Designing an antibody Fv against a DUF5615 family PIN-like protein

This site on a DUF5615 family PIN-like protein from Cytophagales poses a problem of mixed chemistry. Basic side chains project from its helices, acidic ones lie in nearby loops, and aromatic and aliphatic groups sit among them. A binder must accommodate both charges while covering nonpolar surface. Every structure and effect described here is computed, and none rests on a binding measurement.

Target sequence: MIVADESLNANFTHELRKLGYEIYAIQESDAGISDKEVIEISKRLGSILITEDKDFGEWIFSHHIKDLSVIFLRYEKKYFEKVLNALIDSLNQIDQEPDYQFITITKDKIRKRKL

Starting Fv: VH: EVKLEESGGGLVQPGGSMKLSCAASGFAFEYHKMDWVRQSPEKGLEWVAEIKNAYQNLATNYAESVKGRFTISRDDSRSVVYLQMNNLKPEDTGIYYCTGIKFEYWGQGTTLTVSS VL: DIVLTQSPASLAVSLGQRATISCRASESVRKKKRNYLNWFQQKAGQPPKFLIYAASDLLSGVPARFSGSGSGTDFSLIIHPVEEDDTAVYFCQQELRLPITFGGGTKLEIK

A model of the two together, with the target as the first chain:
């Protein structure tokens, strides 16, 4: 299960659904809810949260959210396919990992922090 | 506001058939797995079936007690999930709930009575 | 199948006191540090209402007097202080794997 934050480019949601991922997209069901509410939904669903919002990503890390895996995307839109491939790889790694992870993906690198 | 409303229950003879419907609104129904859960005094709450979304090939799973007799289906254009029940038995008697978004939302239920 | 056994089957508690409801799973419902055990409240004539997920986490809007504890196979729902509105049947549920299973329920009454 994936929760797509309202900031996530809908093309990522679309491509991930084509691969069989079940996605709760905040934009589709709960547009405009607070970051705290997004976290609560993500935890309840036992999900991986994906966001592009820098402030939200920093808020999650700085408040020591430890019971939720998060993927933060930071990229220019011309690198969409590179970032999509890195996102899919990161989702597969989180599925195999026993610990919750905070992953930052850019066009050039994947940075992981164990939570 | 998420709403789920079941319908189609009633009295049916053993060996008979019945089709339940659940109308959904207030969320992006087409992207979410839906479940049927039934309740009886004798067995309590019992999960019956699930149906996944179209990207997951509308994959289904059933409780062993209903396999081969019950068929879950969905119509995403109408936001409805169905439960076709064939070769009904007295032990199928109960209240049937439609539930979604990992059991957070439940309808009010529709009652099926299978009796001679 | 993962069998969930609740105890007691019924419980009468004085207003303001502590109610403790037990749920035991036949197999561990823990995977990757998450307990896939939920608690539901069902009042007469109503569908089940989701209270607690991941053994101990309250849904938004659930009063803080509800709490959950336990891990692996042994879990408890605690209501303290008990109020009149808490008269209901309480169910545990596992969602680790199919078939999804529920406990037999515990009926809570206020003396």
């Amino acid at each position: 299960m994936i929760v797509a934050d309202e900031s996530l480019n809908a093309n990522f949601t679309h491509e991930l659904r084509k691969l069989g991922y079940e996605i709760y997209a905040i934009q589709e069901s709960d547009a405009g809810i607070s970051d705290k509410e997004v976290i609560e939904i993500s935890k309840r669903l036992g999900s991986i949260l994906i966001t592009e919002d820098k402030d939200f990503g920093e808020w999650i890390f700085s408040h020591h959210i430890k019971d939720l895996s998060v993927i933060f995307l930071r990229y220019e839109k011309k690198y969409f396919e590179k970032v999509l491939n890195a996102l899919i790889d990161s989702l597969n790694q989180i599925d195999q990992e026993p610990d919750y992870q905070f992953i930052t993906i850019t066009k050039d690198k994947i940075r992981k922090r164990k939570l | 506001e998420v709403k789920l409303e079941e319908s189609g229950g009633g009295l049916v003879q053993p060996g008979g058939s019945m089709k339940l419907s659940c109308a959904a609104s207030g969320f992006a129904f087409e992207y979410h797995k839906m479940d049927w859960v039934r309740q009886s005094p004798e067995k309590g709450l019992e999960w019956v079936a699930e149906i996944k979304n179209a990207y997951q090939n509308l994959a289904t799973n059933y409780a062993e007690s209903v396999k081969g007799r019950f068929t879950i289906s969905r119509d995403d254009s109408r936001s409805v999930v169905y439960l076709q029940m064939n070769n009904l038995k007295p032990e199928d008697t109960g209240i049937y709930y439609c539930t979604g978004i990992k059991f957070e939302y439940w309808g009010q239920g529709t009652t099926l009575t299978v009796s001679s | 199948d993962i069998v969930l056994t609740q105890s007691p089957a019924s419980l009468a508690v004085s207003l303001g006191q502590r109610a403790t409801i037990s749920c035991r799973a036949s197999e561990s419902v823990r995977k990757k540090k998450r307990n896939y055990l939920n608690w539901f409240q069902q009042k007469a004539g109503q569908p089940p209402k989701f209270l607690i997920y991941a053994a101990s986490d309250l849904l938004s809007g659930v009063p803080a007097r509800f709490s959950g504890s336990g891990s692996g196979t042994d879990f408890s729902l605690i209501i303290h202080p008990v109020e009149e509105d808490d008269t209901a049947v309480y169910f545990c549920q596992q969602e680790l794997r199919l078939p999804i299973t529920f406990g037999g329920g515990t009926k809570l009454e206020i003396k």

Binder residues carry the prefix HC (heavy chain) or LC (light chain), and unprefixed residues belong to the target. Numbering is sequential along each chain. Each variant is built on, and compared with, the best design so far, called the incumbent.

1. Explain what HC F27S + HC Y55W does to binding. Prediction: it greatly impairs binding. In the starting design, HC Phe27 in CDR-H1 only grazes Ser29, while HC Tyr55 in CDR-H2 rests against the helical Arg17 and Lys18. The variant has no reliable pose, so its contacts are unknown. Removing a ring that may support one loop, or enlarging a ring in the other, could be responsible.

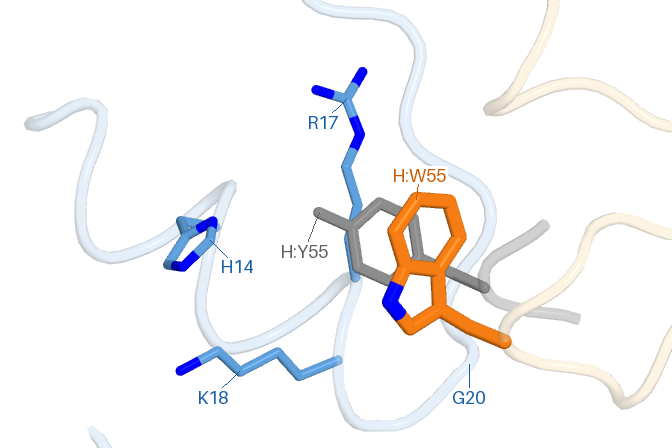
HC Y55W near His14, Arg17, Lys18 and Gly20, with the old side chain gray, the new one orange and target residues blue. Here and below, any dashes link polar atoms that lie close in one sampled model; the discussion ignores those that don't recur across predictions.

2. How is binding affected by HC H32Y + LC E95M? Prediction: very negatively. HC His32 in CDR-H1 lies against the strand residue Tyr24, whereas LC Glu95 in CDR-L3 makes no lasting target contact. Again the complex cannot be modelled with confidence. A larger ring may fit poorly beside Tyr24, though an indirect effect of the LC substitution is also possible.

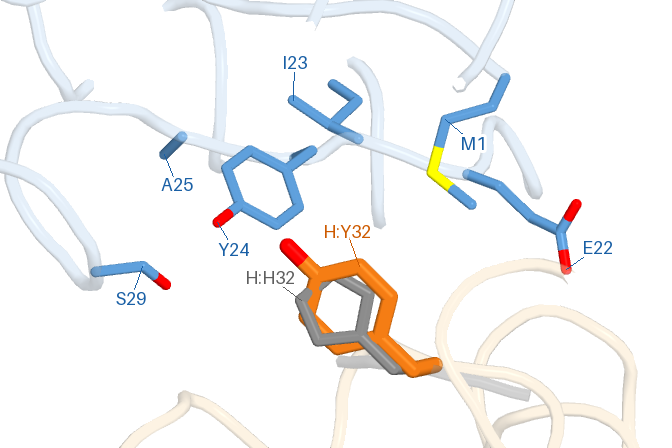
HC H32Y beside Met1, Glu22, Ile23, Tyr24, Ala25 and Ser29.

3. Does HC F27Y + HC E104Q + LC K32R favour binding or disfavour it? Prediction: it favours it. In CDR-L1, LC Arg32 keeps the lysine's salt bridge to Asp95 and extends backbone hydrogen bonding from Asp95 to Ile94 and Glu97, as suits a guanidinium group with several donors. In CDR-H3, HC Gln104 trades a salt bridge to Arg44 for a hydrogen bond and still packs there. HC Tyr27 only brushes Ser29, and HC Lys33 gains a backbone hydrogen bond to Glu22. The credit cannot be divided, and all three substitutions enter the incumbent.

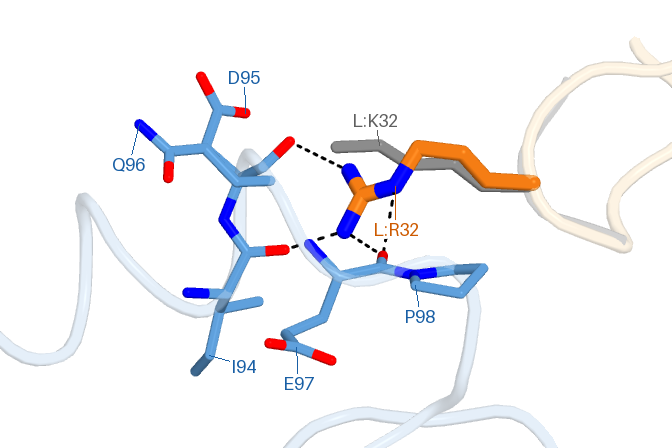
LC K32R with the target stretch from Ile94 to Pro98.

4. Would the HC H32Y + HC N53D + LC K33R variant outcompete the incumbent for the target? Prediction: no, plausibly it would lose by a wide margin. HC Tyr32 keeps the Tyr24 contact and adds hydrogen bonds to Glu28 and the Ala25 backbone. LC Arg33 retains the Asp99 salt bridge and reaches Tyr100. However, the backbone hydrogen bonds from HC Ala28 to Ser29 and from HC Lys33 to Glu22 disappear, suggesting that tyrosine displaces CDR-H1. HC Asp53 loses the asparagine's faint contact with Glu22, perhaps through charge repulsion.

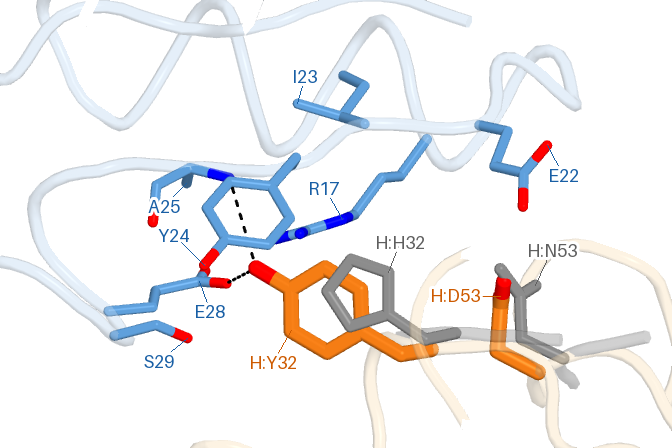
HC H32Y + HC N53D near Arg17, Glu22, Tyr24, Ala25, Glu28 and Ser29.

5. Explain what HC K33I + LC Y53F + LC S60Q does to binding. Prediction: it impairs binding. HC Ile33 packs against Glu22, but the backbone hydrogen bond is gone, and a hydrocarbon is a poor neighbour for a carboxylate. The framework residue LC Phe53 covers Lys43 and Arg44 as tyrosine does, and LC Gln60 stays peripheral near Glu37 and Glu40. The change at Glu22 is a plausible cause, although it is not tested alone.

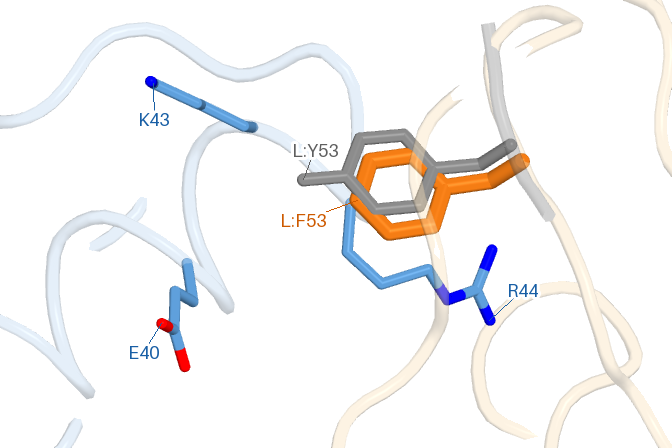
LC Y53F beside Glu40, Lys43 and Arg44.

6. How is binding affected by HC A28H + LC K33R? Prediction: negatively. HC His28 leans on Glu28 in place of the alanine's backbone hydrogen bond to Ser29. LC Arg33 keeps the Asp99 salt bridge, adding contact with Tyr100 and a hydrogen bond to the Lys66 backbone, but neighbouring LC Arg32 stops packing on Asp95. The new contacts apparently fail to repay the disturbance to the two loops.

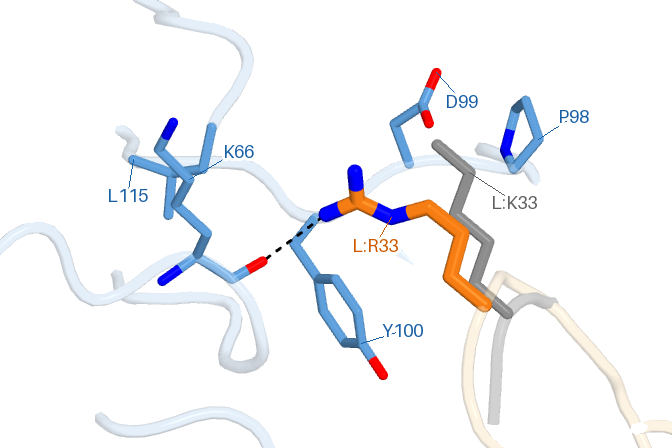
LC K33R among Lys66, Pro98, Asp99, Tyr100 and Leu115.

7. Does HC Y31W + HC H32D favour binding or disfavour it? Prediction: it strongly disfavours it. In the incumbent, HC Tyr31 packs against Arg17 and Glu28, and HC His32 against Tyr24. No dependable pose emerges for the variant. Tryptophan may be too bulky, and aspartate would put negative charge near Glu22 while offering Tyr24 little surface.

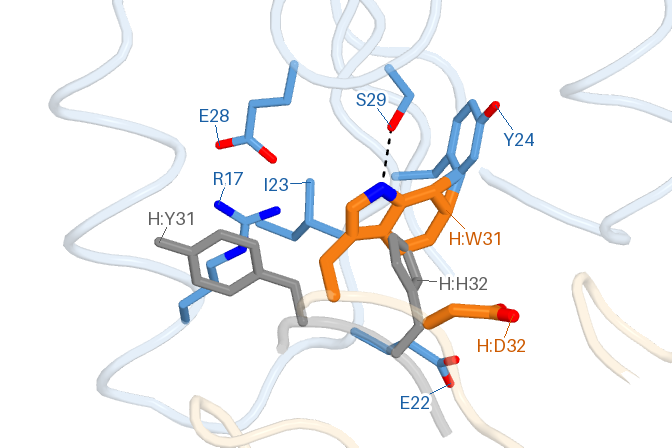
HC Y31W + HC H32D near Arg17, Glu22, Tyr24, Glu28 and Ser29.

8. Would the LC R30L + LC D57N variant outcompete the incumbent? Prediction: yes, plausibly it would. LC Asp57 in CDR-L2 sits close to the like-charged Asp67. Asparagine keeps much the same shape without the charge and makes only glancing contact, while LC Tyr53 gains a hydrogen bond to Glu40. LC position 30 has no steady target contact with either side chain. Relief of repulsion is the likeliest explanation, though the pair is not separated. Both substitutions are carried forward.

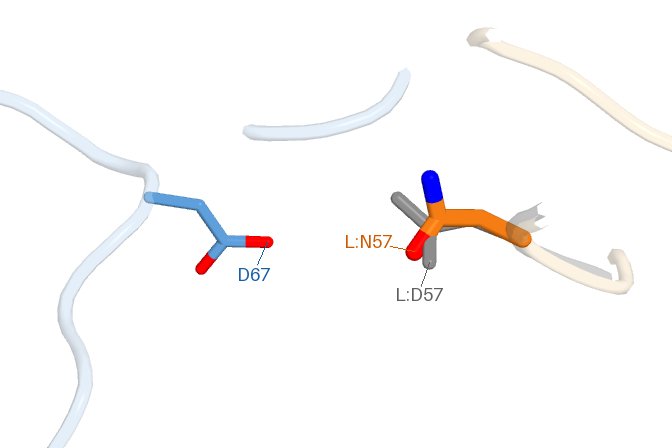
LC D57N opposite Asp67.

9. Explain what HC A28S + HC Y55W does to binding. Prediction: it severely impairs binding. HC Ser28, like the alanine in this incumbent, scarcely reaches Glu28 and Ser29, and HC Trp55 still lies against Arg17 and Lys18. HC His32 loses a hydrogen bond it makes to Glu22, but the contacts hardly explain so large a loss. HC Y55W also appears in variant 1, which casts suspicion on tryptophan without isolating it.

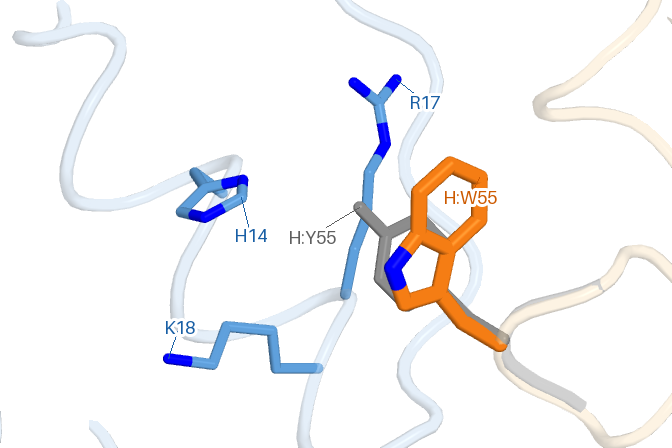
HC Y55W beside His14, Arg17 and Lys18.

10. How is binding affected by HC K102F + HC Q104E? Prediction: negatively. In CDR-H3, HC Phe102 preserves the lysine's packing on Met1 and Leu45 and its backbone hydrogen bond to Arg44, and also meets Glu22. HC Glu104 restores the salt bridge to Arg44. The contacts give no clear reason for the loss. Possibly lysine suits this spot because it combines a nonpolar stem with positive charge in the vicinity of Glu22.

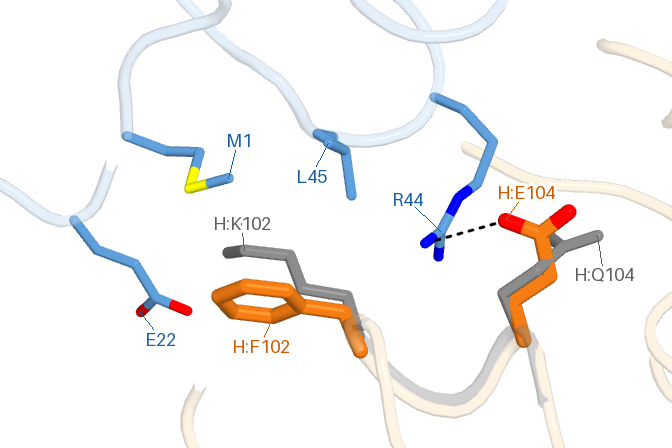
HC K102F + HC Q104E with Met1, Glu22, Arg44 and Leu45.

11. Does LC Y53T + LC N57Y + LC L59Y favour binding or disfavour it? Prediction: it heavily disfavours it. In the incumbent, LC Tyr53 hydrogen-bonds to Glu40 and covers Glu40, Lys43 and Arg44. LC Leu59 also rests on Arg44, and LC Asn57 skims Asp67. The variant cannot be placed reliably. Removing the ring that lies along this helix while adding two others nearby probably spoils the fit.

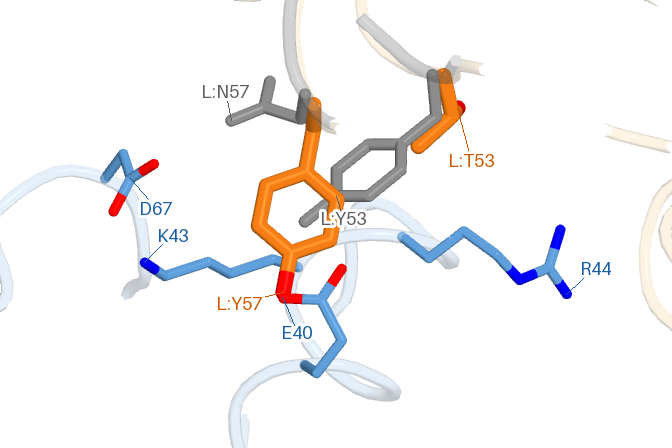
LC N57Y + LC Y53T, laid onto the earlier design's pose, near Glu40, Lys43, Arg44 and Asp67.

12. Would the HC H32M + LC R32K variant outcompete the incumbent? Prediction: yes, it is expected to. HC Met32 gives up the histidine's hydrogen bond to Glu22 but packs against Met1, Glu22 and Tyr24. A flexible, unbranched side chain may follow this surface better than a ring. LC Lys32 exchanges the arginine's backbone hydrogen bonds at Ile94 and Glu97 for a salt bridge and a backbone hydrogen bond at Asp95, and still touches Pro98. Either substitution could drive the gain. Both are kept, returning LC position 32 to its starting residue.

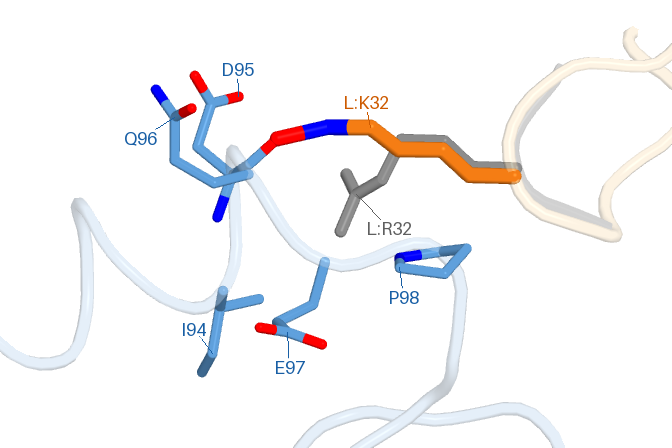
LC R32K with the target stretch from Ile94 to Pro98.

13. Explain what LC K32G + LC Y53N does to binding. Prediction: it sharply impairs binding. LC Gly32 has no side chain to engage Asp95 or Pro98, and LC Asn53 only skims the stretch from Lys43 to Gly46. HC Ile101 gains packing on Leu45, but both it and HC Lys102 lose their backbone hydrogen bonds to Arg44. Trimming the LC contacts seems to loosen the hold of CDR-H3 too.

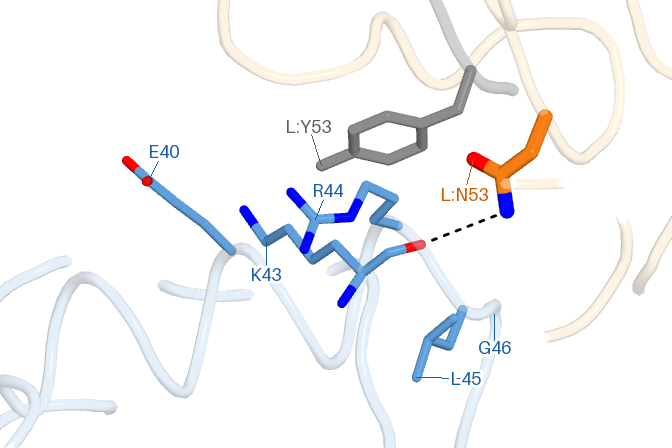
LC Y53N near Glu40, Lys43, Arg44, Leu45 and Gly46.

14. How is binding affected by HC Y55V + LC R34L + LC Y53K? Prediction: very negatively. The substitutions remove the rings lying against Arg17 and Lys18 and against Lys43 and Arg44. They also replace LC Arg34, which hydrogen-bonds to the backbone of Lys43 and Arg44. No trustworthy pose results. Leucine's side chain cannot donate hydrogen bonds, and LC Lys53 would face two positive charges, so several causes are plausible.

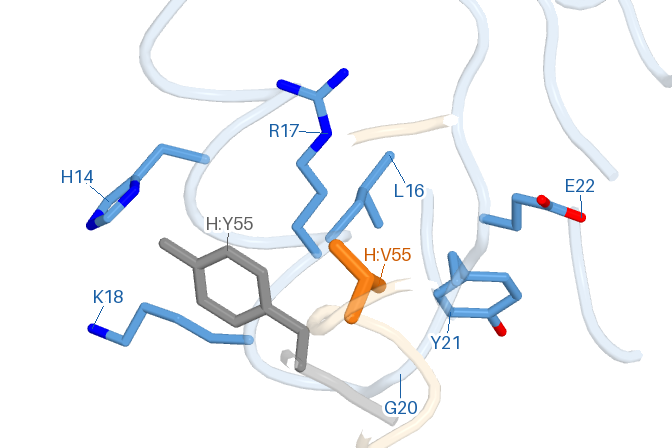
HC Y55V, laid onto the earlier design's pose, near His14, Arg17, Lys18, Gly20 and Glu22.

The best design overall is variant 12, which carries HC F27Y + HC H32M + HC E104Q + LC R30L + LC D57N. It is predicted to bind far better than the starting Fv, and its interface is modelled with confidence.

Final Fv: VH: EVKLEESGGGLVQPGGSMKLSCAASGYAFEYMKMDWVRQSPEKGLEWVAEIKNAYQNLATNYAESVKGRFTISRDDSRSVVYLQMNNLKPEDTGIYYCTGIKFQYWGQGTTLTVSS VL: DIVLTQSPASLAVSLGQRATISCRASESVLKKKRNYLNWFQQKAGQPPKFLIYAASNLLSGVPARFSGSGSGTDFSLIIHPVEEDDTAVYFCQQELRLPITFGGGTKLEIK

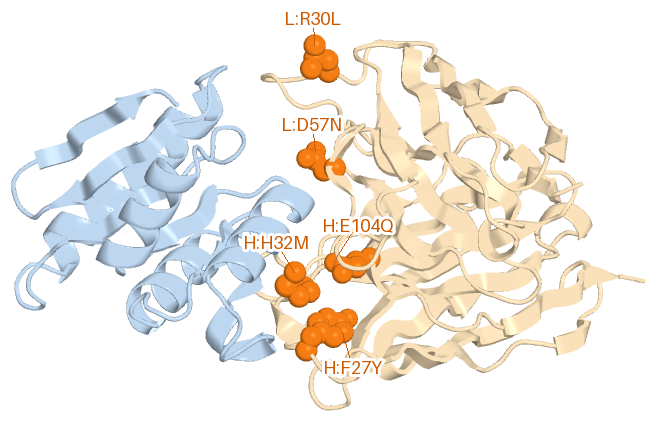
The whole final complex, with the target pale blue, the binder pale orange and side chains that differ from the start shown as orange spheres.

What does this target want from a binder? The predictions favour a close fit around Lys43 and Arg44. LC Tyr53 supplies an aromatic face, LC Leu59 aliphatic packing and HC Gln104 a neutral hydrogen-bonding partner, while LC Arg34, HC Ile101 and HC Lys102 add hydrogen bonds involving backbone. At Arg17 and Lys18, they favour keeping HC Tyr31 and HC Tyr55. The patch formed by Met1, Glu22 and Tyr24 appears to suit flexible, nonpolar HC Met32, with HC Ala28 and HC Lys33 holding their backbone hydrogen bonds nearby. Asp95 and Asp99 call for positive partners, best supplied here by LC Lys32 and LC Lys33, and Asp67 for a neutral neighbour such as LC Asn57.

The predictions argue against acids facing acids, tryptophan in place of the HC tyrosines, tyrosine at HC position 32, and small or basic residues at LC position 53. Extra contacts are also a poor bargain when backbone hydrogen bonds disappear with them. Because substitutions are always made in groups, each of these preferences remains an inference.